The target was a right-handed parallel beta-helix repeat-containing protein from Haloarculaceae, possibly a single domain of it.

Target sequence: MSDTTAIRAGGDEQVTNVTVENVRVKEWNRAVYFANVDGGVVRNADVTGNSFGVFVDGNSNVTLENVTSRRYFVGVYAADGNVSIRESSFSGNETNAIVRESVGD

Starting antibody Fv (chains H: and L:, each numbered sequentially; target residues carry no prefix): VH: QVQLQESGPGLVEPSGTLSLTCAVSGGSISDDSYYTWVRQTPGTGLEWIGEIFDEEVTNYNPSLKSRVTISVDKSKNQFSLKLSSVIAADTAAYYCARIELGDDIPYYWGQGTLVTVSS VL: DIQMTQSPSSLSASVGDRVSITCRASQNIYSFLNWYQQKPGKAPKLLINAHNKLASGVPSRVSGSGSGTDFTLTISSLQSEDFATYYCQQFFDLPRTFGQGTKVEIK

The predicted pose of the binder on its target:
């Protein structure tokens, strides 16, 4: 088992209205992972010290409110889905922001 | 230009502790970087040992987790590796590295130091 | 752990040749793969960051491509300084893992 995700929301089936709040997560590969979630929220979270702060997949729709990530490889990664961000702080060098990549050939 | 140099005993007795220090020059140890140890043998290739970020956040290879400690000493501008209860299979070239966060994520490497575990 | 498999394990080539080295991950790693060059007695040197971004100071004859599980390092016209061992490394998941290496030798 190589799954190093601290908080996993959703899975193979679509779910709605999942909230992750009031957490401090560190020393994981992924602090928060969303898959197949419509109405996901991360609120009042410190995800500093993880390789990926918030990872969004499976056509998820996620809002981040008051989320802090100071240093990491990637603060927010939207592999598949949409992310709205407000009142959040992502600091460090150029790779600590929002990264949206298309998976291609 | 940042430079890294490993130092420590090249010979360690079985069951002892391998202890290496990586000195950073040409720049200061920074909260914006990951500090990493990697080892290499001709037979098994490159193996990631672990990393430390922000002086406190550590990630270790599960195969070594019970025996490894990585730490930072900002006052000496160094970071270190300790590997306890060593066995012959721990004989390897040990490299320290520093990753700066950015689009061109530079990977600064030490020269490497050979450590032999010999009975 | 994510297994990284390189092909070929070694190859012989001449100056001016075009060579390609492949790296396959045991699961989707998106674009989170690095390529390194290592010469005997020296530390590895980063060539390619995040599947296709050339590291500083690396000549443009070196390129990376691929995503997901299949990645390729290409040297379009080998030079004498390119004879070395090349490694891929994923940084998508913990532990970080390396391929077994590909040795490029002079023919």
């Amino acid at each position: 088992m190589s799954d190093t995700t601290a908080i996993r929301a959703g899975g193979d089936e679509q779910v709605t209205n999942v909230t992750v709040e009031n957490v401090r997560v560190k020393e994981w590969n992924r602090a928060v992972y969303f898959a197949n979630v419509d109405g996901g929220v991360v609120r009042n979270a410190d995800v500093t010290g993880n390789s990926f702060g918030v990872f969004v997949d499976g056509n998820s729709n996620v809002t981040l409110e008051n989320v802090t990530s100071r240093r990491y490889f990637v603060g927010v990664y939207a592999a598949d889905g949409n992310v709205s961000i407000r009142e959040s702080s992502f600091s460090g060098n150029e790779t600590n922001a929002i990264v949206r990549e298309s998976v291609g050939d | 230009q940042v430079q890294l140099q490993e130092s420590g005993p090249g010979l360690v007795e079985p069951s002892g502790t391998l202890s290496l220090t990586c000195a950073v020059s040409g720049g200061s140890i920074s909260d914006d970087s990951y500090y990493t140890w990697v080892r290499q043998t001709p037979g098994t290739g490159l193996e990631w040992i672990g990393e430390i970020f922000d002086e406190e956040v550590t990630n270790y290879n599960p195969s070594l987790k019970s025996r490894v400690t990585i730490s930072v000493d900002k006052s000496k501008n160094q970071f270190s590796l300790k590997l306890s209860s060593v066995i012959a299979a721990d004989t390897a070239a040990y490299y320290c590295a520093r990753i700066e966060l950015g689009d061109d994520i530079p990977y600064y490497w030490g020269q490497g130091t050979l450590v032999t575990v010999s009975s | 752990d994510i297994q990284m498999t390189q092909s070929p394990s070694s190859l012989s080539a001449s100056v001016g040749d075009r060579v390609s080295i492949t790296c396959r991950a045991s699961q989707n790693i998106y674009s989170f793969l690095n390529w390194y060059q290592q010469k005997p007695g020296k530390a590895p040197k980063l060539l390619i960051n995040a599947h296709n971004k050339l590291a500083s100071g690396v000549p443009s004859r070196v390129s990376g491509s691929g995503s997901g599980t299949d990645f390729t390092l290409t040297i379009s016209s080998l030079q004498s300084e390119d004879f070395a061992t090349y490694y891929c490394q994923q940084f998508f998941d913990l532990p970080r893992t390396f391929g077994q290496g590909t040795k490029v030798e002079i023919k």

All structures and outcomes described here were computed predictions, not experimental measurements.

## Design 1: H:F53Y

H:F53Y, in CDR-H2, was predicted to be a loss for binding relative to the starting design. H:F53 had rested against G49 in a target loop. Tyrosine added only a hydroxyl to that ring, yet the complex could no longer be modelled with confidence, leaving no contacts to explain the result. The starting sequence remained the working design.

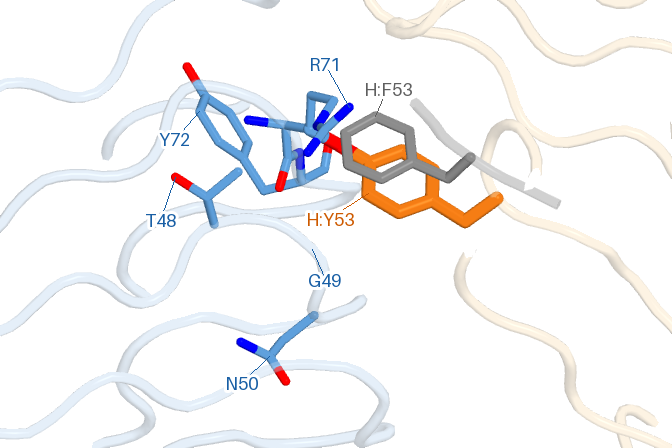
H:F53Y near G49, R71 and Y72, with the old side chain in gray, the new one in orange and target residues in blue. These views use one predicted model apiece and draw its polar contacts as dashes; only those that persist from model to model count as bonds in the text.

## Design 2: H:D103T

The predicted result for H:D103T, in CDR-H3, was a setback. The aspartate had lain against E94, so a neutral replacement might have been expected to relieve repulsion between like charges. No reliable pose emerged, however, and the cause was unclear. The substitution was not kept.

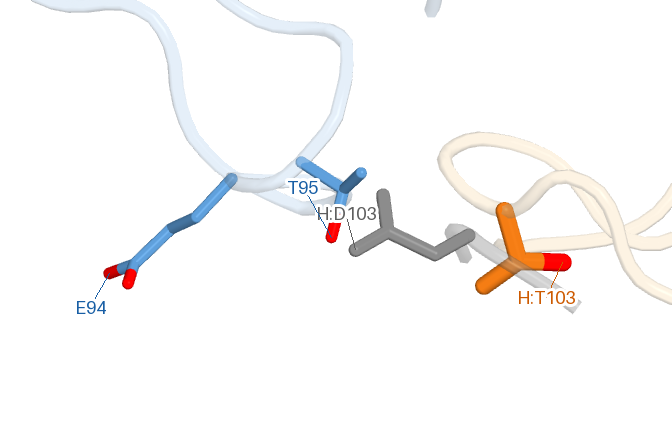
H:D103T beside E94 and T95.

## Design 3: H:D31S, H:D32P and L:F92Y

When H:D31S and H:D32P in CDR-H1 were combined with L:F92Y in CDR-L3, predicted binding went down sharply. Both aspartates had formed salt bridges with R71, while L:F92 had packed against F55 and hydrogen-bonded to N29 through its backbone. The variant could not be placed reliably on the target. Lost charge pairing or a loop constrained by proline may have contributed, but the effects were not separable, and all three substitutions were dropped.

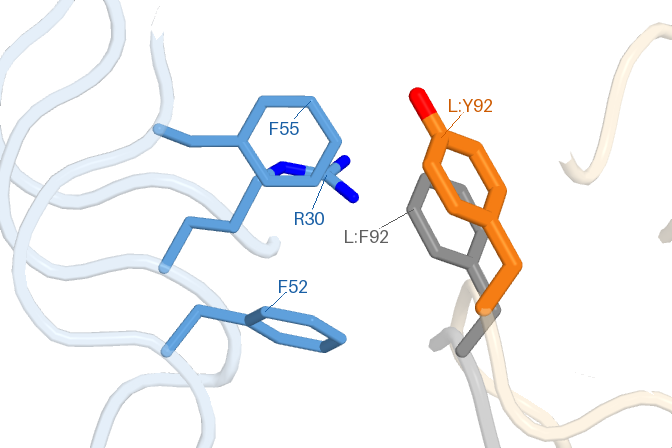
L:F92Y near R30, F52 and F55.

## Design 4: H:F53Y, H:V57F and L:D93Q

Given H:F53Y and H:V57F in CDR-H2 and L:D93Q in CDR-L3, the model expected improved binding. In a shifted pose, H:Y53 lay against R71 and Y72 rather than G49, and H:F57 covered G49 and R71 where valine had met E27 and G49. L:Q93 only grazed T4 and N29, giving up the aspartate's hydrogen bond to T4 and salt bridge with R30.

Elsewhere, H:N59 gained a hydrogen bond to Y72 and L:F32 reached F73, while L:Y30 left Y77 and L:R96 lost its hydrogen bond to N29. Aromatic packing around R71 plausibly outweighed the losses, although no single substitution could be credited. Since H:F53Y had fared worse alone, its effect appeared to depend on context. This became the working design.

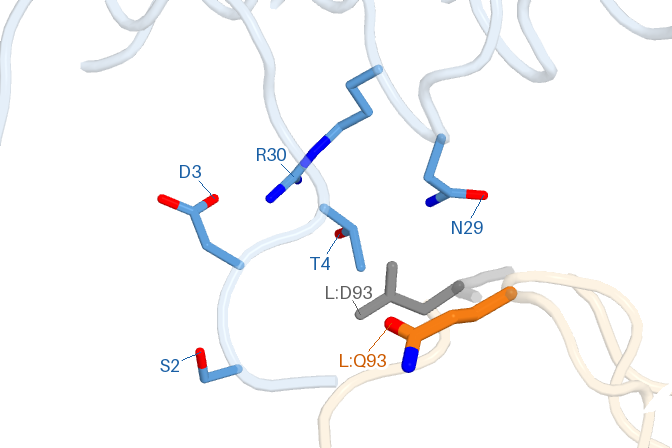
L:D93Q near T4, N29 and R30.

## Design 5: H:D31S

H:D31S was predicted to be neutral for binding. In the working design this CDR-H1 aspartate only brushed R71, and serine made no persistent contact, while nearby H:Y34 settled against F73. The acid therefore appeared dispensable in this pose. The working design was unchanged.

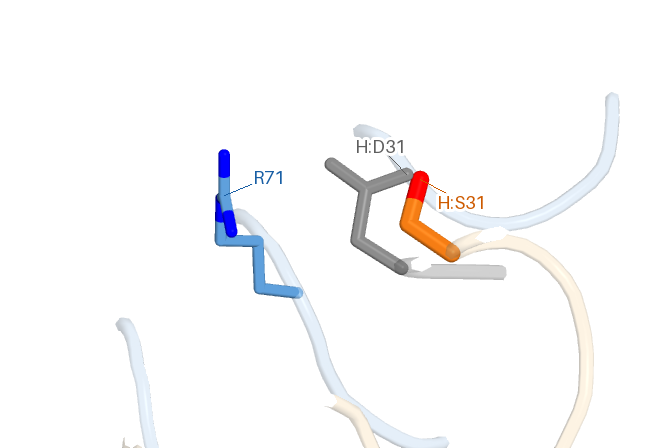
H:D31S beside R71.

## Design 6: H:L101H

For H:L101H, in CDR-H3, the prediction amounted to a neutral change. Histidine retained the leucine's packing against N93 and E94 and added hydrogen bonds to their backbone. H:D54 also gained packing with R71, whereas L:Y30 lost packing with D57. The new hydrogen bonds may only have repaid the cost of removing water from polar groups. Leucine was retained.

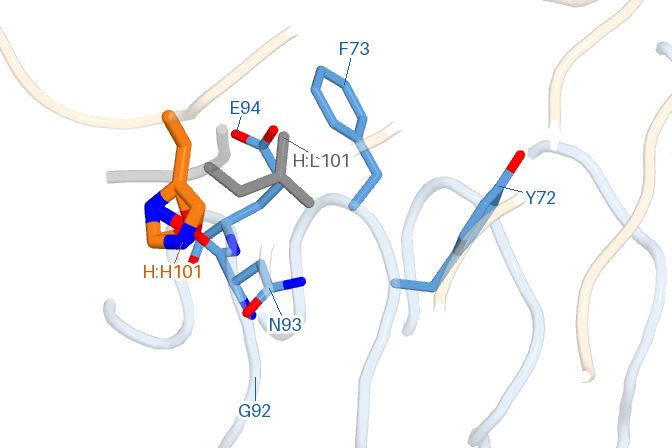
H:L101H near F73, N93 and E94.

## Design 7: H:F57Y, H:G102N and L:F91V

With H:F57Y in CDR-H2, H:G102N in CDR-H3 and L:F91V in CDR-L3, predicted binding fell. H:Y57 kept R71 but lost G49, and H:N102 traded the glycine's marginal contact with E94 for an equally marginal one with T95. L:V91 scarcely reached F73, against which phenylalanine had packed. The pose shifted, and L:Y30 lost packing with D57. Thinner nonpolar contact was a plausible cause, though no substitution was isolated. None was kept.

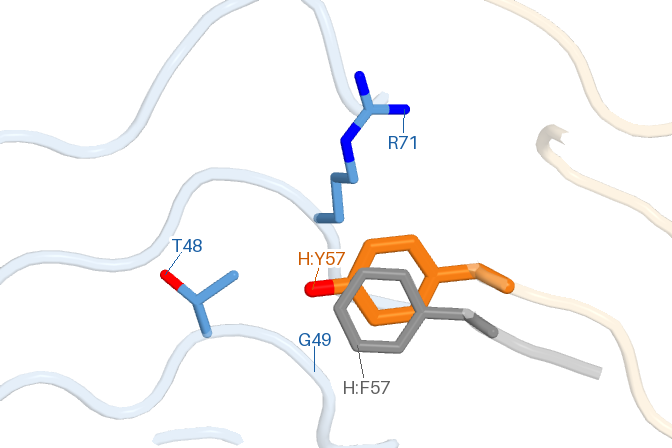
H:F57Y near T48, G49 and R71.

## Design 8: H:E56R

Given H:E56R, in CDR-H2, binding was expected to be diminished. Neither side chain made lasting contact with the target, but the pose shifted, breaking the H:D54 salt bridge with R71 and the H:N59 hydrogen bond to Y72. A positive charge probably made this acidic loop a poorer partner for R71, even from a distance. Glutamate was retained.

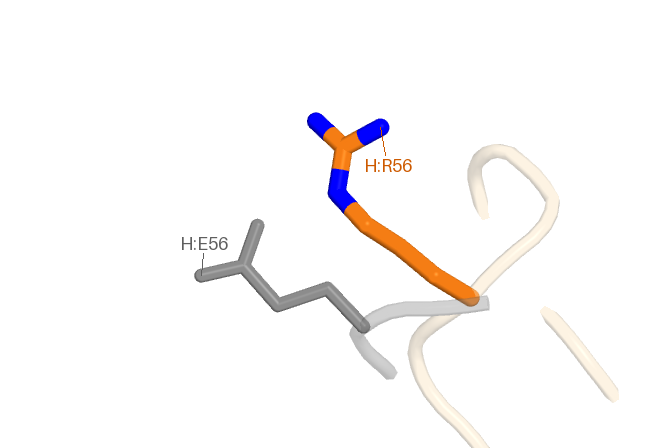
H:E56R, with the old binder laid onto the new pose and no target residue close enough to be drawn.

## Design 9: L:R96E

L:R96E, in CDR-L3, was predicted to be a large loss for binding. The arginine had made only light contact with Y72, yet reversing its charge left no dependable pose. That contact did not account for so large an effect, and a role in supporting neighbouring loops or balancing charge was only a possibility. The substitution was discarded.

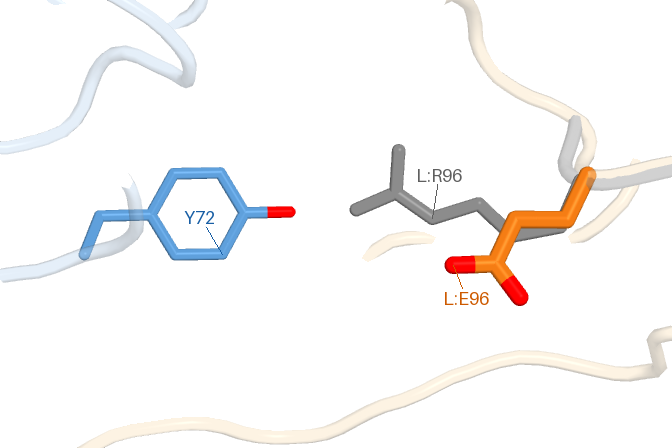
L:R96E near Y72, with the variant laid onto the earlier design's pose.

## Design 10: H:Y34R, L:Y30H and L:F91Y

The predicted result for H:Y34R in CDR-H1, L:Y30H in CDR-L1 and L:F91Y in CDR-L3 was a major setback. L:Y30 had lain across F55, D57 and A79, hydrogen-bonding to D57. L:F91 had packed against F73, which H:Y34 also grazed. The model found no trustworthy arrangement for the variant. More polar side chains may have suited these largely nonpolar surfaces poorly, but their individual effects were unknown. The working design stood.

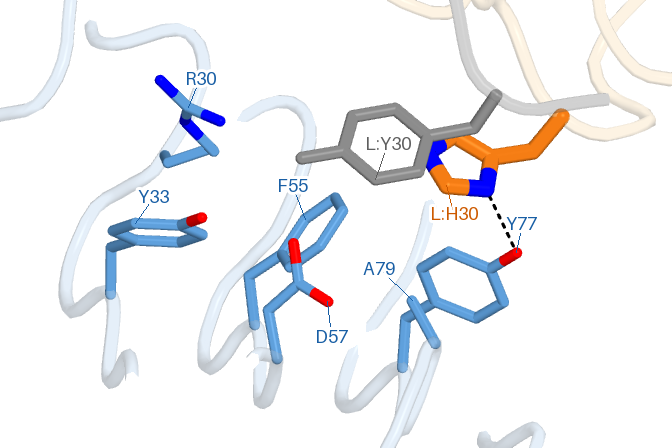
L:Y30H near F55, D57, Y77 and A79.

## Design 11: H:L101F

When H:L101F was made in CDR-H3, predicted binding went up substantially. Leucine had contacted N93 and E94, whereas phenylalanine packed against F73, N93, T95 and N96. The pose shifted so that H:E56 packed and formed a salt bridge with R71, and H:F57 reached Y72, although the H:N59 hydrogen bond to Y72 was lost. A large nonpolar ring apparently filled the space between F73 and the N93–N96 loop better than leucine or histidine had. This became the working design.

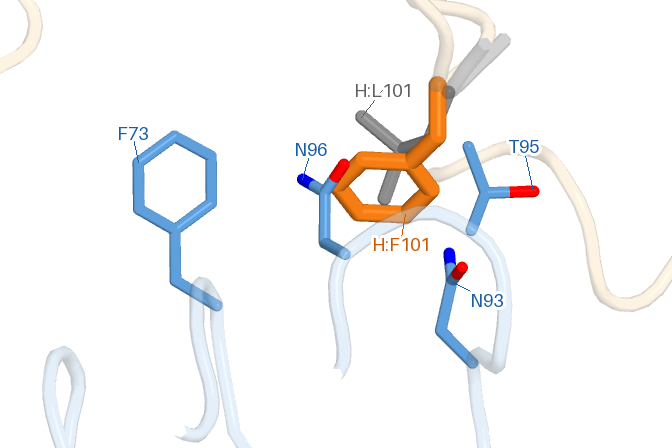
H:L101F among F73, N93, T95 and N96, with the old binder laid onto the new pose.

## Design 12: L:Q93M

Given L:Q93M, in CDR-L3, the model expected greatly diminished binding. Glutamine had rested against N29, which methionine hardly reached. The pose shifted, and on the heavy chain H:E56 lost its packing and salt bridge with R71 while H:F57 left Y72. A polar amide may have suited N29 better than a thioether, with the local change tilting the whole interface. Glutamine was retained.

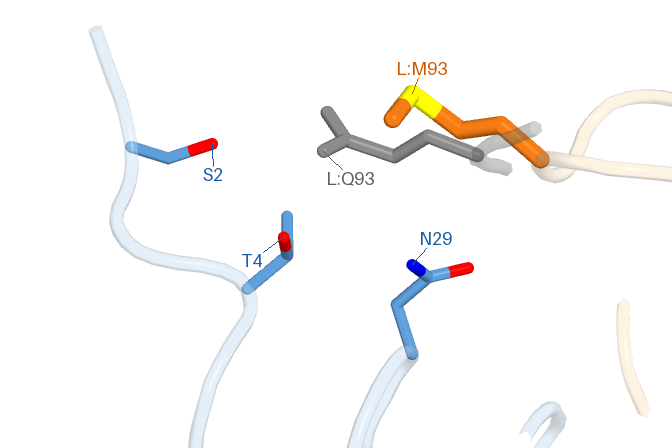
L:Q93M near S2, T4 and N29.

## Design 13: L:Y30D

L:Y30D, in CDR-L1, was predicted to be a severe loss for binding. Tyrosine had covered F55, D57 and A79 and hydrogen-bonded to D57. In a different pose, aspartate instead formed a hydrogen bond to Y77 and a salt bridge with R100. The short acid probably could neither replace the ring's packing nor sit comfortably beside the acidic D57. It was not carried forward.

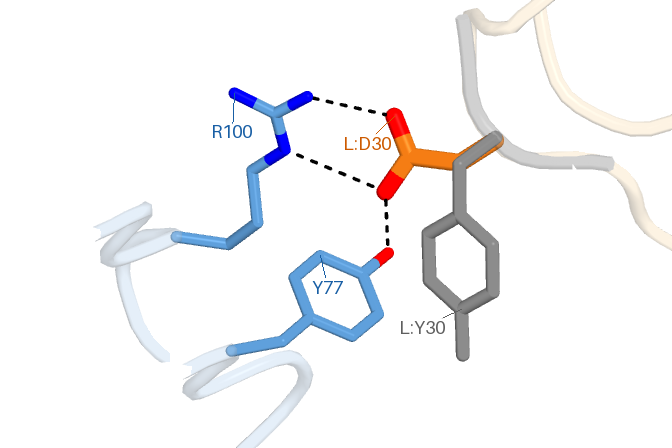
L:Y30D near Y77 and R100, with the old binder laid onto the new pose.

## Design 14: H:Y53R, H:F101R and H:G102T

For H:Y53R in CDR-H2 with H:F101R and H:G102T in CDR-H3, the prediction was a large setback. Both replaced rings had packed against F73, and neither arginine did so. H:R53 lay against Y72, hydrogen-bonded to its backbone and paired with E94. H:R101 bonded to the G92 backbone and contacted N93 and E94, abandoning T95 and N96, while H:T102 lost the glycine's faint contact with T95.

In the shifted pose, H:N59 bonded to Y72 and L:Y30 reached Y77, but H:E56 lost packing with R71. The added polar contacts apparently did not compensate for uncovering F73, although the substitutions were not separated. None was kept.

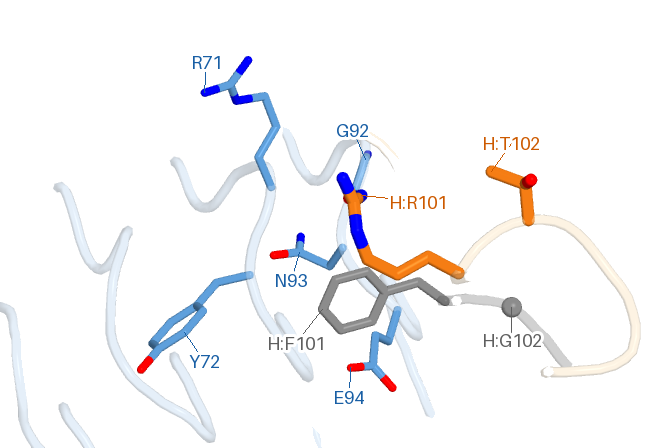
H:F101R and H:G102T near G92, N93 and E94, with the old binder laid onto the new pose.

## Design 15: H:Y53F, H:G102P and L:S31R

With H:Y53F in CDR-H2, H:G102P in CDR-H3 and L:S31R in CDR-L1, predicted binding dropped steeply. The ring at H:53 moved from F73 to R71, and H:P102 grazed E94 rather than T95. L:R31 lost the serine's hydrogen bond to E101 and only brushed Y77 and I98.

As the pose shifted, H:E56 exchanged R71 for a salt bridge with K26, and H:F57 left Y72, to which H:E51 and H:N59 now hydrogen-bonded. A bulky arginine or a stiffened CDR-H3 could have displaced the binder, but no single cause was established. The working design stood.

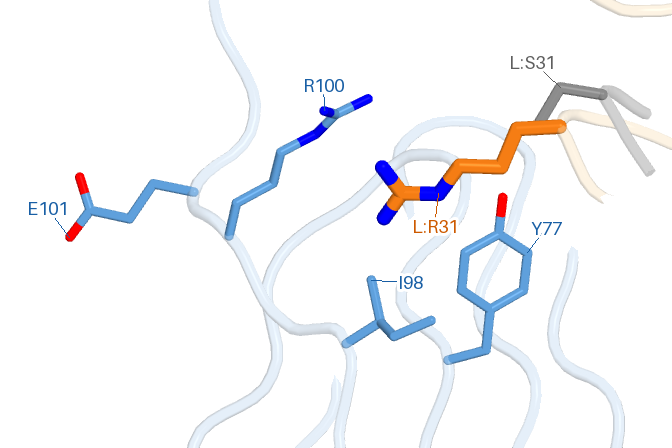
L:S31R near Y77, I98, R100 and E101.

## Final design and target preferences

Design 11 was the best overall, carrying H:F53Y, H:V57F, H:L101F and L:D93Q. Its interface was modelled with confidence, and its predicted binding was far better than that of the starting design.

Final sequence: VH: QVQLQESGPGLVEPSGTLSLTCAVSGGSISDDSYYTWVRQTPGTGLEWIGEIYDEEFTNYNPSLKSRVTISVDKSKNQFSLKLSSVIAADTAAYYCARIEFGDDIPYYWGQGTLVTVSS VL: DIQMTQSPSSLSASVGDRVSITCRASQNIYSFLNWYQQKPGKAPKLLINAHNKLASGVPSRVSGSGSGTDFTLTISSLQSEDFATYYCQQFFQLPRTFGQGTKVEIK

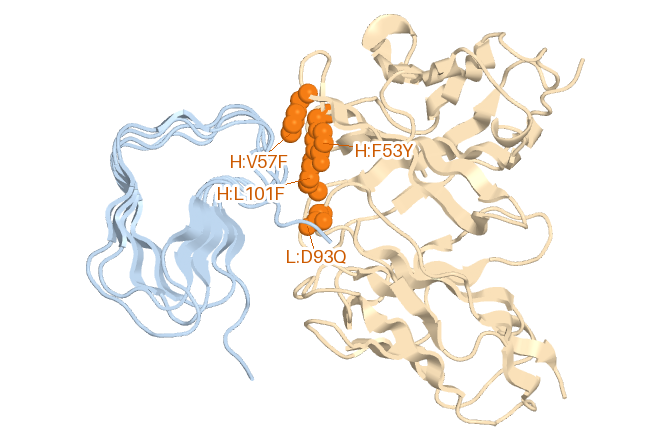
The whole final complex, with the target in pale blue, the binder in pale orange and side chains that differ from the start as orange spheres.

The predictions favored aromatic coverage of the target's exposed rings. The loop residue F73 was surrounded by H:Y34, H:Y53, H:F101, L:F32 and L:F91, and phenylalanine at H:101, which also reached N93, T95 and N96, gave the clearest single gain. On the strands, L:Y30 covered F55 and hydrogen-bonded to D57, L:F92 also met F55, and L:F32 met Y77. Among the rings, only those at H:101 and L:30 were shown to matter greatly by single substitutions.

Around R71, the predictions favored acids at H:54 and H:56, with H:F57 lying across G49, R71 and Y72. Neutral polar residues served the edges, with L:Q93 against N29 and L:S31 bonded to E101.

They disfavored charge reversal at H:56 or L:96, aspartate at L:30, methionine at L:93 and threonine at H:103. Every replacement of H:G102 also fared worse, though always alongside other substitutions. Overall, new hydrogen bonds and salt bridges did not raise predicted binding where they came at the expense of aromatic packing.